Scientist: The surface this nanobody covers is a mostly helical face of a DUF6455 domain-containing protein from Rhodobacterales, along with its N-terminal tip.

The target sequence is MFKKTELHADLVNAMADKAGVDIGQEILSGHLGASALRGAVMLCTHCSHVGECQGHLRDGPQGVVPDYCLNKQMFETLKG

The starting nanobody is QVQLVESGGGLVQAGGSLRLSCAASGSTDNTLEVGWYRQAPGKQRELVATIDLLGIIEYADSVKGRFTISRDNAKNTVYLQMNSLKPEDTAVYYCRHIILEGAGEVDYWGQGTQVTVSS

The predicted pose of the binder on its target:
């Protein structure tokens, strides 16, 4: 139960950290709604680049969101 | 496709406890939220407790501190521990799963289990 959606929730959270975005603080400040975060995870479940994503999270440059990331625009908007 | 089966309901004295279980069968990997709802006769179905894909738990104000929702992902089972039961907790309790299917959310509901709290 939750296996795939939790994986992608973890990926969204880790990619936010990689991009320098504090998801928790963005929710508290009102910049990110709970429904928007749920939508980001749902969108992430359609990604065909999970392996590349995990590699980037492990070894990729800080502050960079890969072009294949379906949530890239969200992260760039939150960075300011 | 998902099927939900509730168990653990029954008759209990006020102040007593019950533990409800909701076993899910079928594909549950794409679960977005699980929860318990209840409906008393003549009333609308109301939220009791939920857990979402982020692990965030919500309770109705009327059950906070008395009810605890939990899950066992390996068993595809959601639990509701109900303590300090009151007559106003009398209702049919329904398990709900919200599951991502394609681009949309699909609600699955169990058949319900009766909880009756006698004074």

Colleague: Every structure and binding effect here is a computed prediction, with no measurement behind it. Numbering runs sequentially along each chain, without an antibody scheme.

Scientist: The first trial is D29E in CDR1. The binder's D29 rests against target K3 and makes backbone hydrogen bonds with K3, K4 and T5. Is the edit worth keeping?

Colleague: Not especially; predicted binding barely changes, so the start remains our baseline. E29 leans on K4 instead but keeps those bonds, which need no particular side chain.

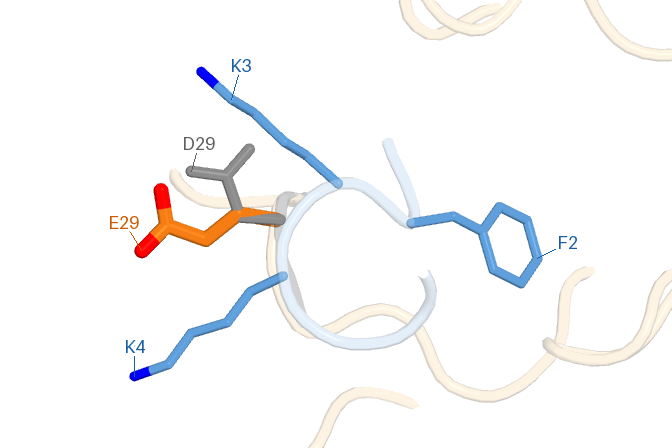
D29E beside target F2, K3 and K4, with the old side chain gray, the new one orange and target residues blue. The close-ups each come from a single predicted structure, whose polar contacts are dashed; the discussion ignores those that don't recur across predictions.

Scientist: Now D29E comes with L53I in CDR2 and L100Y in CDR3. L53 touches target F2, T5 and V41, and L100 touches M42 and T45. How would you describe the impact?

Colleague: Positive, the predictions say, and all three enter the baseline. I53 adds target A9 and L37, Y100 hydrogen-bonds to H46, and E29 forms a salt bridge with K4. Since D29E alone does little, the other edits probably matter, but their shares are unknown.

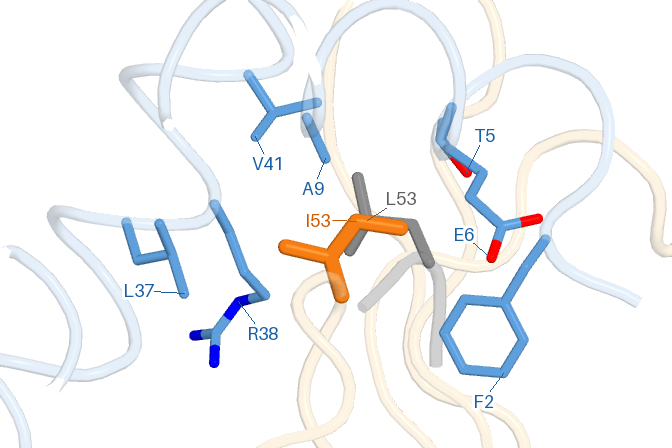
L53I among target F2, T5, A9, L37 and V41.

Scientist: What happens with E29Y, L32F and D52G? E29 pairs with target K4, L32 in CDR1 lies against T5, R38 and M42, and D52 in CDR2 touches L37.

Colleague: Predicted binding gets weaker. F32 adds target V41, but Y29 cannot make the salt bridge, G52 hardly reaches the target, and the binder's I53 loses F2, T5 and A9. Any of these could contribute.

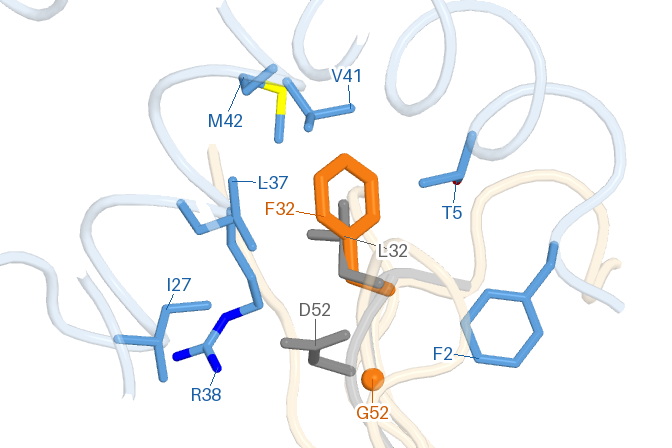
L32F and D52G near target T5, L37, R38, V41 and M42.

Scientist: Take D52L alone, again replacing the aspartate against target L37. Would you keep it?

Colleague: Yes, predicted binding improves, and it joins the baseline. L52 settles on target I27 and A34, while the binder's L54 and I56 gain I23 and I27 respectively. This patch is nonpolar, so leucine probably suits it better than a charge that is costly to strip of water.

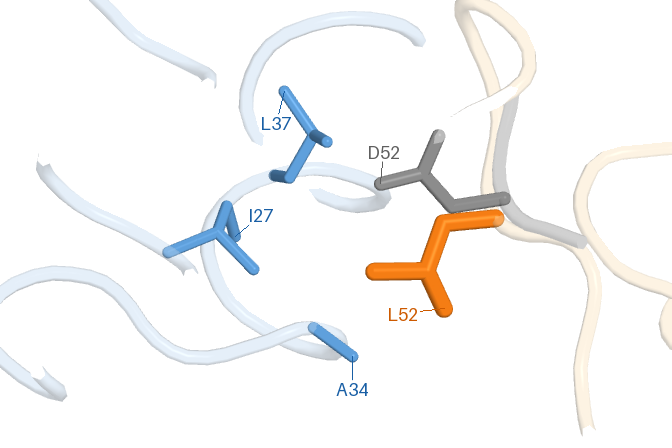
D52L with target I27, A34 and L37.

Scientist: I99L changes a CDR3 residue with no lasting target contact. What is its impact?

Colleague: Negligible in the prediction, so I99 stays. Leucine finds no steady partner either, which likely explains the indifference.

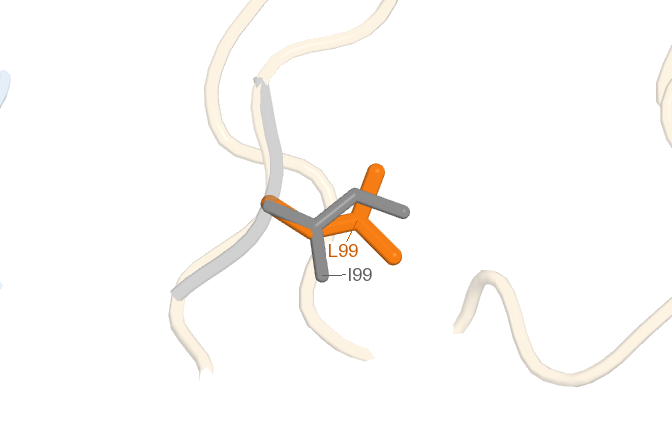
I99L, with no target residue close enough to be drawn.

Scientist: Y100 lies on target M42 and T45 and hydrogen-bonds to H46. What happens with Y100W?

Colleague: Binding is predicted to weaken. W100 keeps only M42. The bulkier ring lacks tyrosine's hydroxyl and apparently fits this partly polar spot less well.

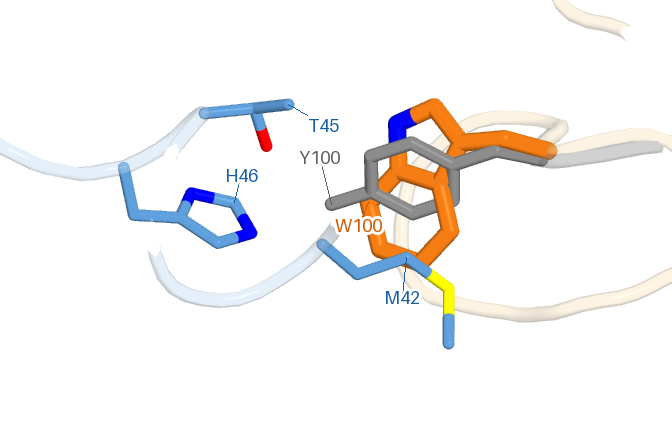
Y100W beside target M42, T45 and H46.

Scientist: Consider E29D, N30D and Y100L. E29 and N30 both touch target K4, and Y100 spans M42, T45 and H46. Is that set worth adopting?

Colleague: No, predicted binding declines. D29 touches only K3, losing its backbone bonds and salt bridge, and D30 rests on T5. L100 meets T5 and M42 but cannot bond to H46. The lost polar contacts may be the cost, though no edit is isolated.

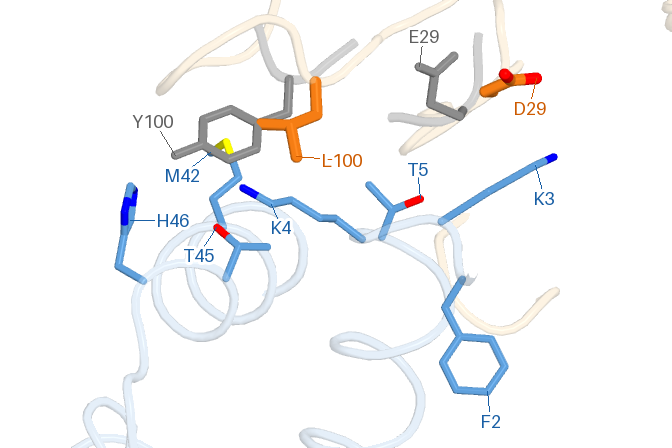
E29D and Y100L with target K3, K4, T5, M42, T45 and H46.

Scientist: In CDR2, L52 covers target I27 and A34, I53 covers T5, A9, L37 and V41, and I56 touches I27. How would you rate L52T, I53V and I56T?

Colleague: Negative for binding, most likely. T52 trades its partners for L37, V53 trades V41 for F2, and T56 stays on I27. Smaller, more polar side chains probably cover this greasy surface less effectively.

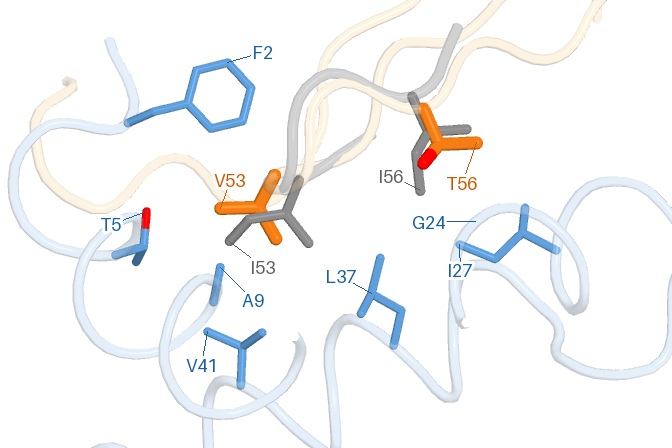
I53V and I56T with target F2, I27, L37 and V41.

Scientist: What about T28I, L32F and I53V? T28 in CDR1 touches target M1 and shares a backbone bond with F2. L32 lies on T5, R38 and M42, and I53 on T5, A9, L37 and V41.

Colleague: Predicted binding gets much weaker. I28 loses the F2 bond, F32 adds V41, and V53 holds only F2 and L37. Enlarging one side chain while shrinking another may upset their shared packing.

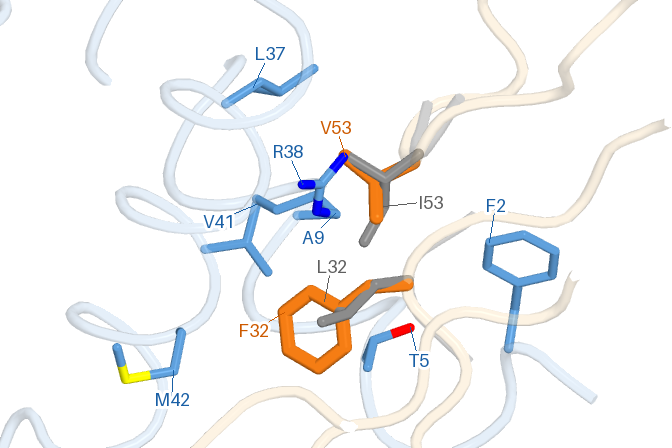
L32F and I53V around target T5, L37, R38, V41 and M42.

Scientist: L32Y alone puts a ring where leucine meets target T5, R38 and M42. Should it stay?

Colleague: No, modelled binding declines. Y32 adds V41, but the binder's E29 loses its K4 salt bridge and Y100 loses T45 and H46. The ring seems to gain contact at the expense of other binder residues.

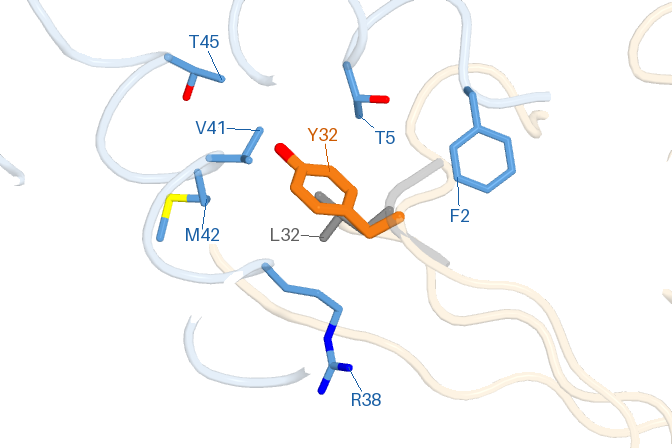
L32Y among target T5, R38, V41 and M42.

Scientist: Next come T28V, N30E and V34M in CDR1. T28 touches target M1 and F2, N30 touches K4, and V34 touches F2. What is their effect?

Colleague: Negative, by prediction. The binder shifts position, and neither V28 nor M34 holds a steady contact. E30 hydrogen-bonds to target T5, but E29 loses its backbone bonds to K3 and K4. The loop probably sits less well along the N-terminus.

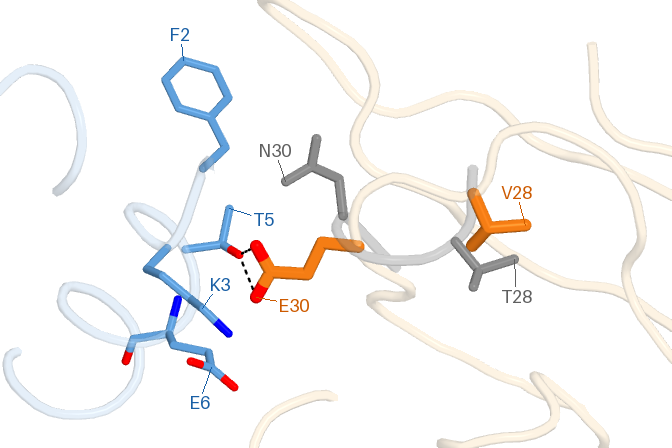
N30E and T28V near target F2, K3, T5 and E6, with the old binder laid onto the new pose.

Scientist: What happens with I53T, Y100L and E105S? I53 spans target T5, A9, L37 and V41, Y100 bonds to H46, and E105 in CDR3 pairs with R38 and touches M42.

Colleague: Binding is expected to weaken. T53 keeps only L37 and V41, L100 only T45, and S105 only M42. Packing, a hydrogen bond and a salt bridge disappear together, so the cause could be shared.

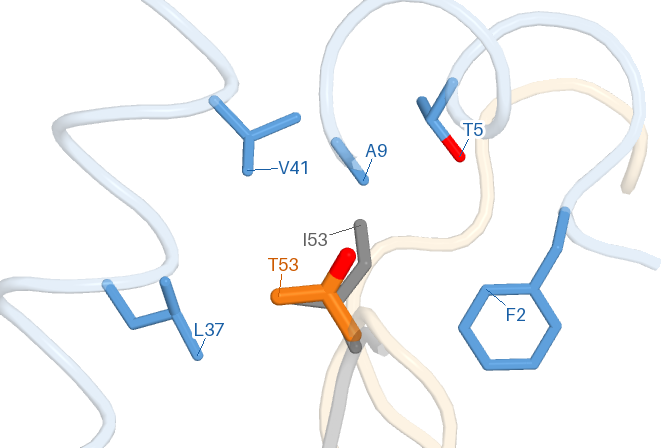
I53T with target T5, A9, L37 and V41.

Scientist: L32N puts an amide in place of the leucine on target T5, R38 and M42. Is it worth keeping?

Colleague: No, predicted binding falls sharply. N32 keeps R38 and M42 but loses T5, while the binder's E29 loses its salt bridge and L52 loses I27. Together with L32Y, this suggests the site needs a nonpolar side chain of moderate size.

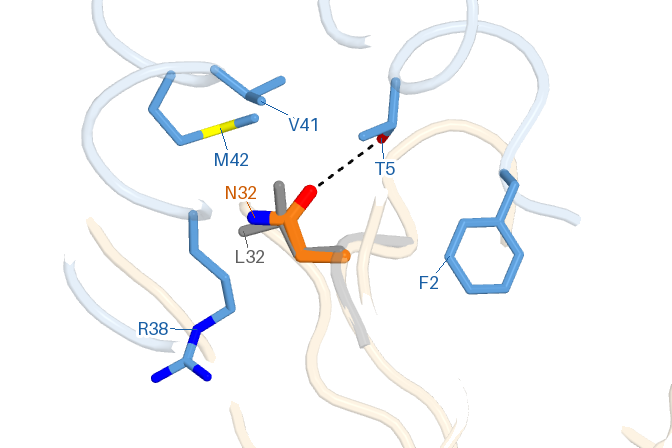
L32N among target T5, R38, V41 and M42.

Scientist: Now take E29D, N30D and I53L. E29 bonds along target K3 to T5, N30 touches K4, and I53 covers T5, A9, L37 and V41. How would you describe the impact?

Colleague: Positive in the prediction, making this the baseline. D29 keeps only K3, but D30 hydrogen-bonds to both the backbone and side chain of T5. L53 lies on L37, R38 and V41, and the binder's Y100 gains K4 and a hydrogen bond to T45. Those new bonds may offset CDR1's lost backbone pairing. The same aspartates fare worse alongside I53 and L100, so context appears to matter.

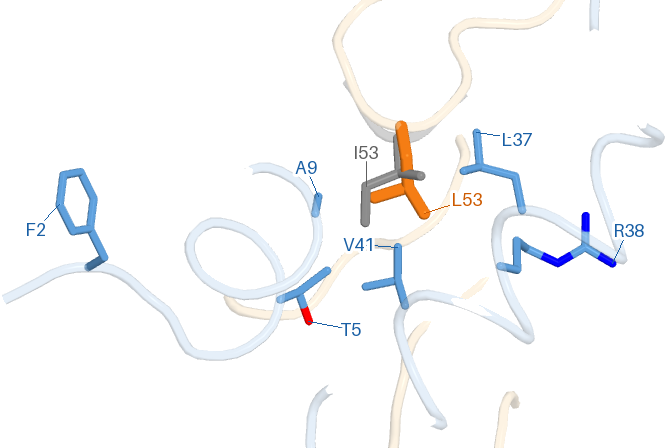
I53L with target T5, A9, L37, R38 and V41.

Scientist: What happens with L52V, I98V and Y100L? L52 covers target I27 and A34, I98 in CDR3 touches R38, and Y100 contacts K4, M42 and T45.

Colleague: Predicted binding gets far weaker. V52 only grazes A34, and V98 only grazes R38. L100 loses K4 and the T45 bond, and the binder's D30 lets go of T5. The shorter side chains probably leave gaps.

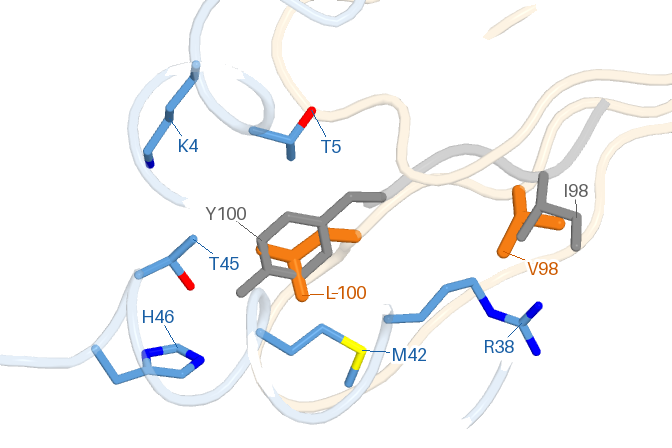
Y100L and I98V near target K4, R38, M42 and T45.

Scientist: D29 touches target K3, D30 bonds to T5, and L53 lies on L37, R38 and V41. Would you adopt D29I, D30I and L53H?

Colleague: No, the predicted decline is large. No reliable binding arrangement emerges, so contacts cannot explain it. Plausibly, isoleucine cannot replace D30's side-chain hydrogen bonding, and histidine suits the nonpolar patch poorly.

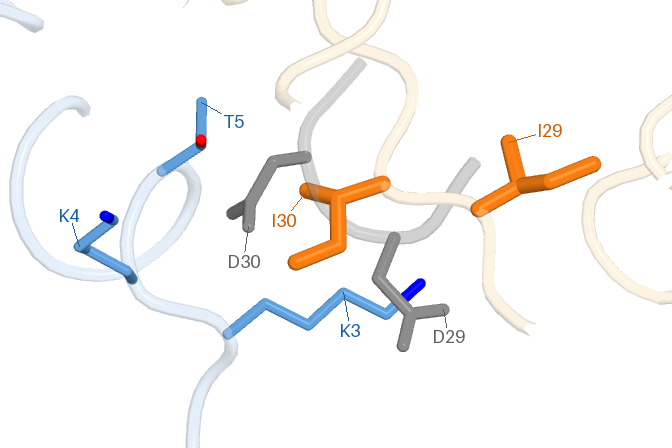
D30I and D29I near target K3, K4 and T5, with the variant laid onto the earlier design's pose.

Scientist: How would you rate L32R, L52I and Y100N? L32 lies on target R38 and M42, L52 on I27 and A34, and Y100 on K4, M42 and T45.

Colleague: Strongly negative, by prediction, and the binder's placement is again too uncertain to read contacts. Arginine near target R38 might be repelled, and asparagine lacks tyrosine's reach, but both are conjectures.

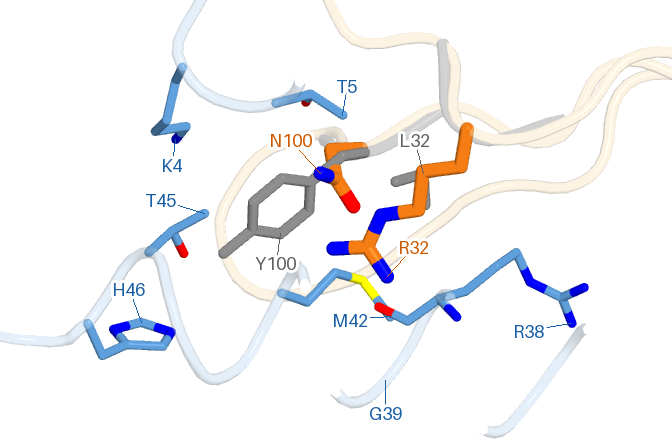
Y100N and L32R near target R38, M42 and T45, with the variant laid onto the earlier design's pose.

Scientist: Which design comes out best?

Colleague: The baseline made by E29D, N30D and I53L. Positions 29 and 53 are back to their starting residues, leaving N30D, D52L and L100Y as the net edits. It is predicted to bind far better than the start, with a confidently modelled interface.

Its sequence is QVQLVESGGGLVQAGGSLRLSCAASGSTDDTLEVGWYRQAPGKQRELVATILLLGIIEYADSVKGRFTISRDNAKNTVYLQMNSLKPEDTAVYYCRHIIYEGAGEVDYWGQGTQVTVSS

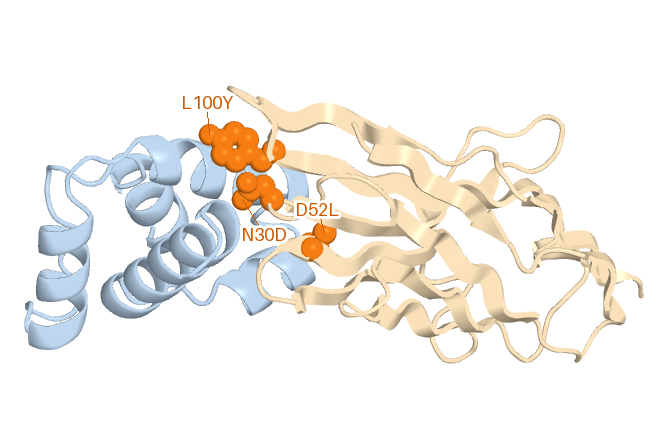
The final complex, with the target pale blue, the binder pale orange and side chains that differ from the start as orange spheres.

Scientist: So what does this target want from a binder?

Colleague: The predictions favor a nonpolar CDR2, with L52, L53, L54 and I56 covering the patch around target A9, I23, I27, A34, L37 and V41. D52L is the clearest single gain, and isoleucine also serves at 53. They favor leucine at binder position 32, against target R38 and M42, where tyrosine and asparagine each do worse.

Polar partners complete the favored interface: binder D30 bonding to target T5, the acidic E33 and E105 pairing with R38, and Y100 lying on M42 while bonding to T45. Support for D30 and E105 comes from combined edits, and E33 is never varied. The predictions argue against tryptophan at 100, aspartate at 52 and, less directly, shrinking the side chains at 52, 53, 98 or 100.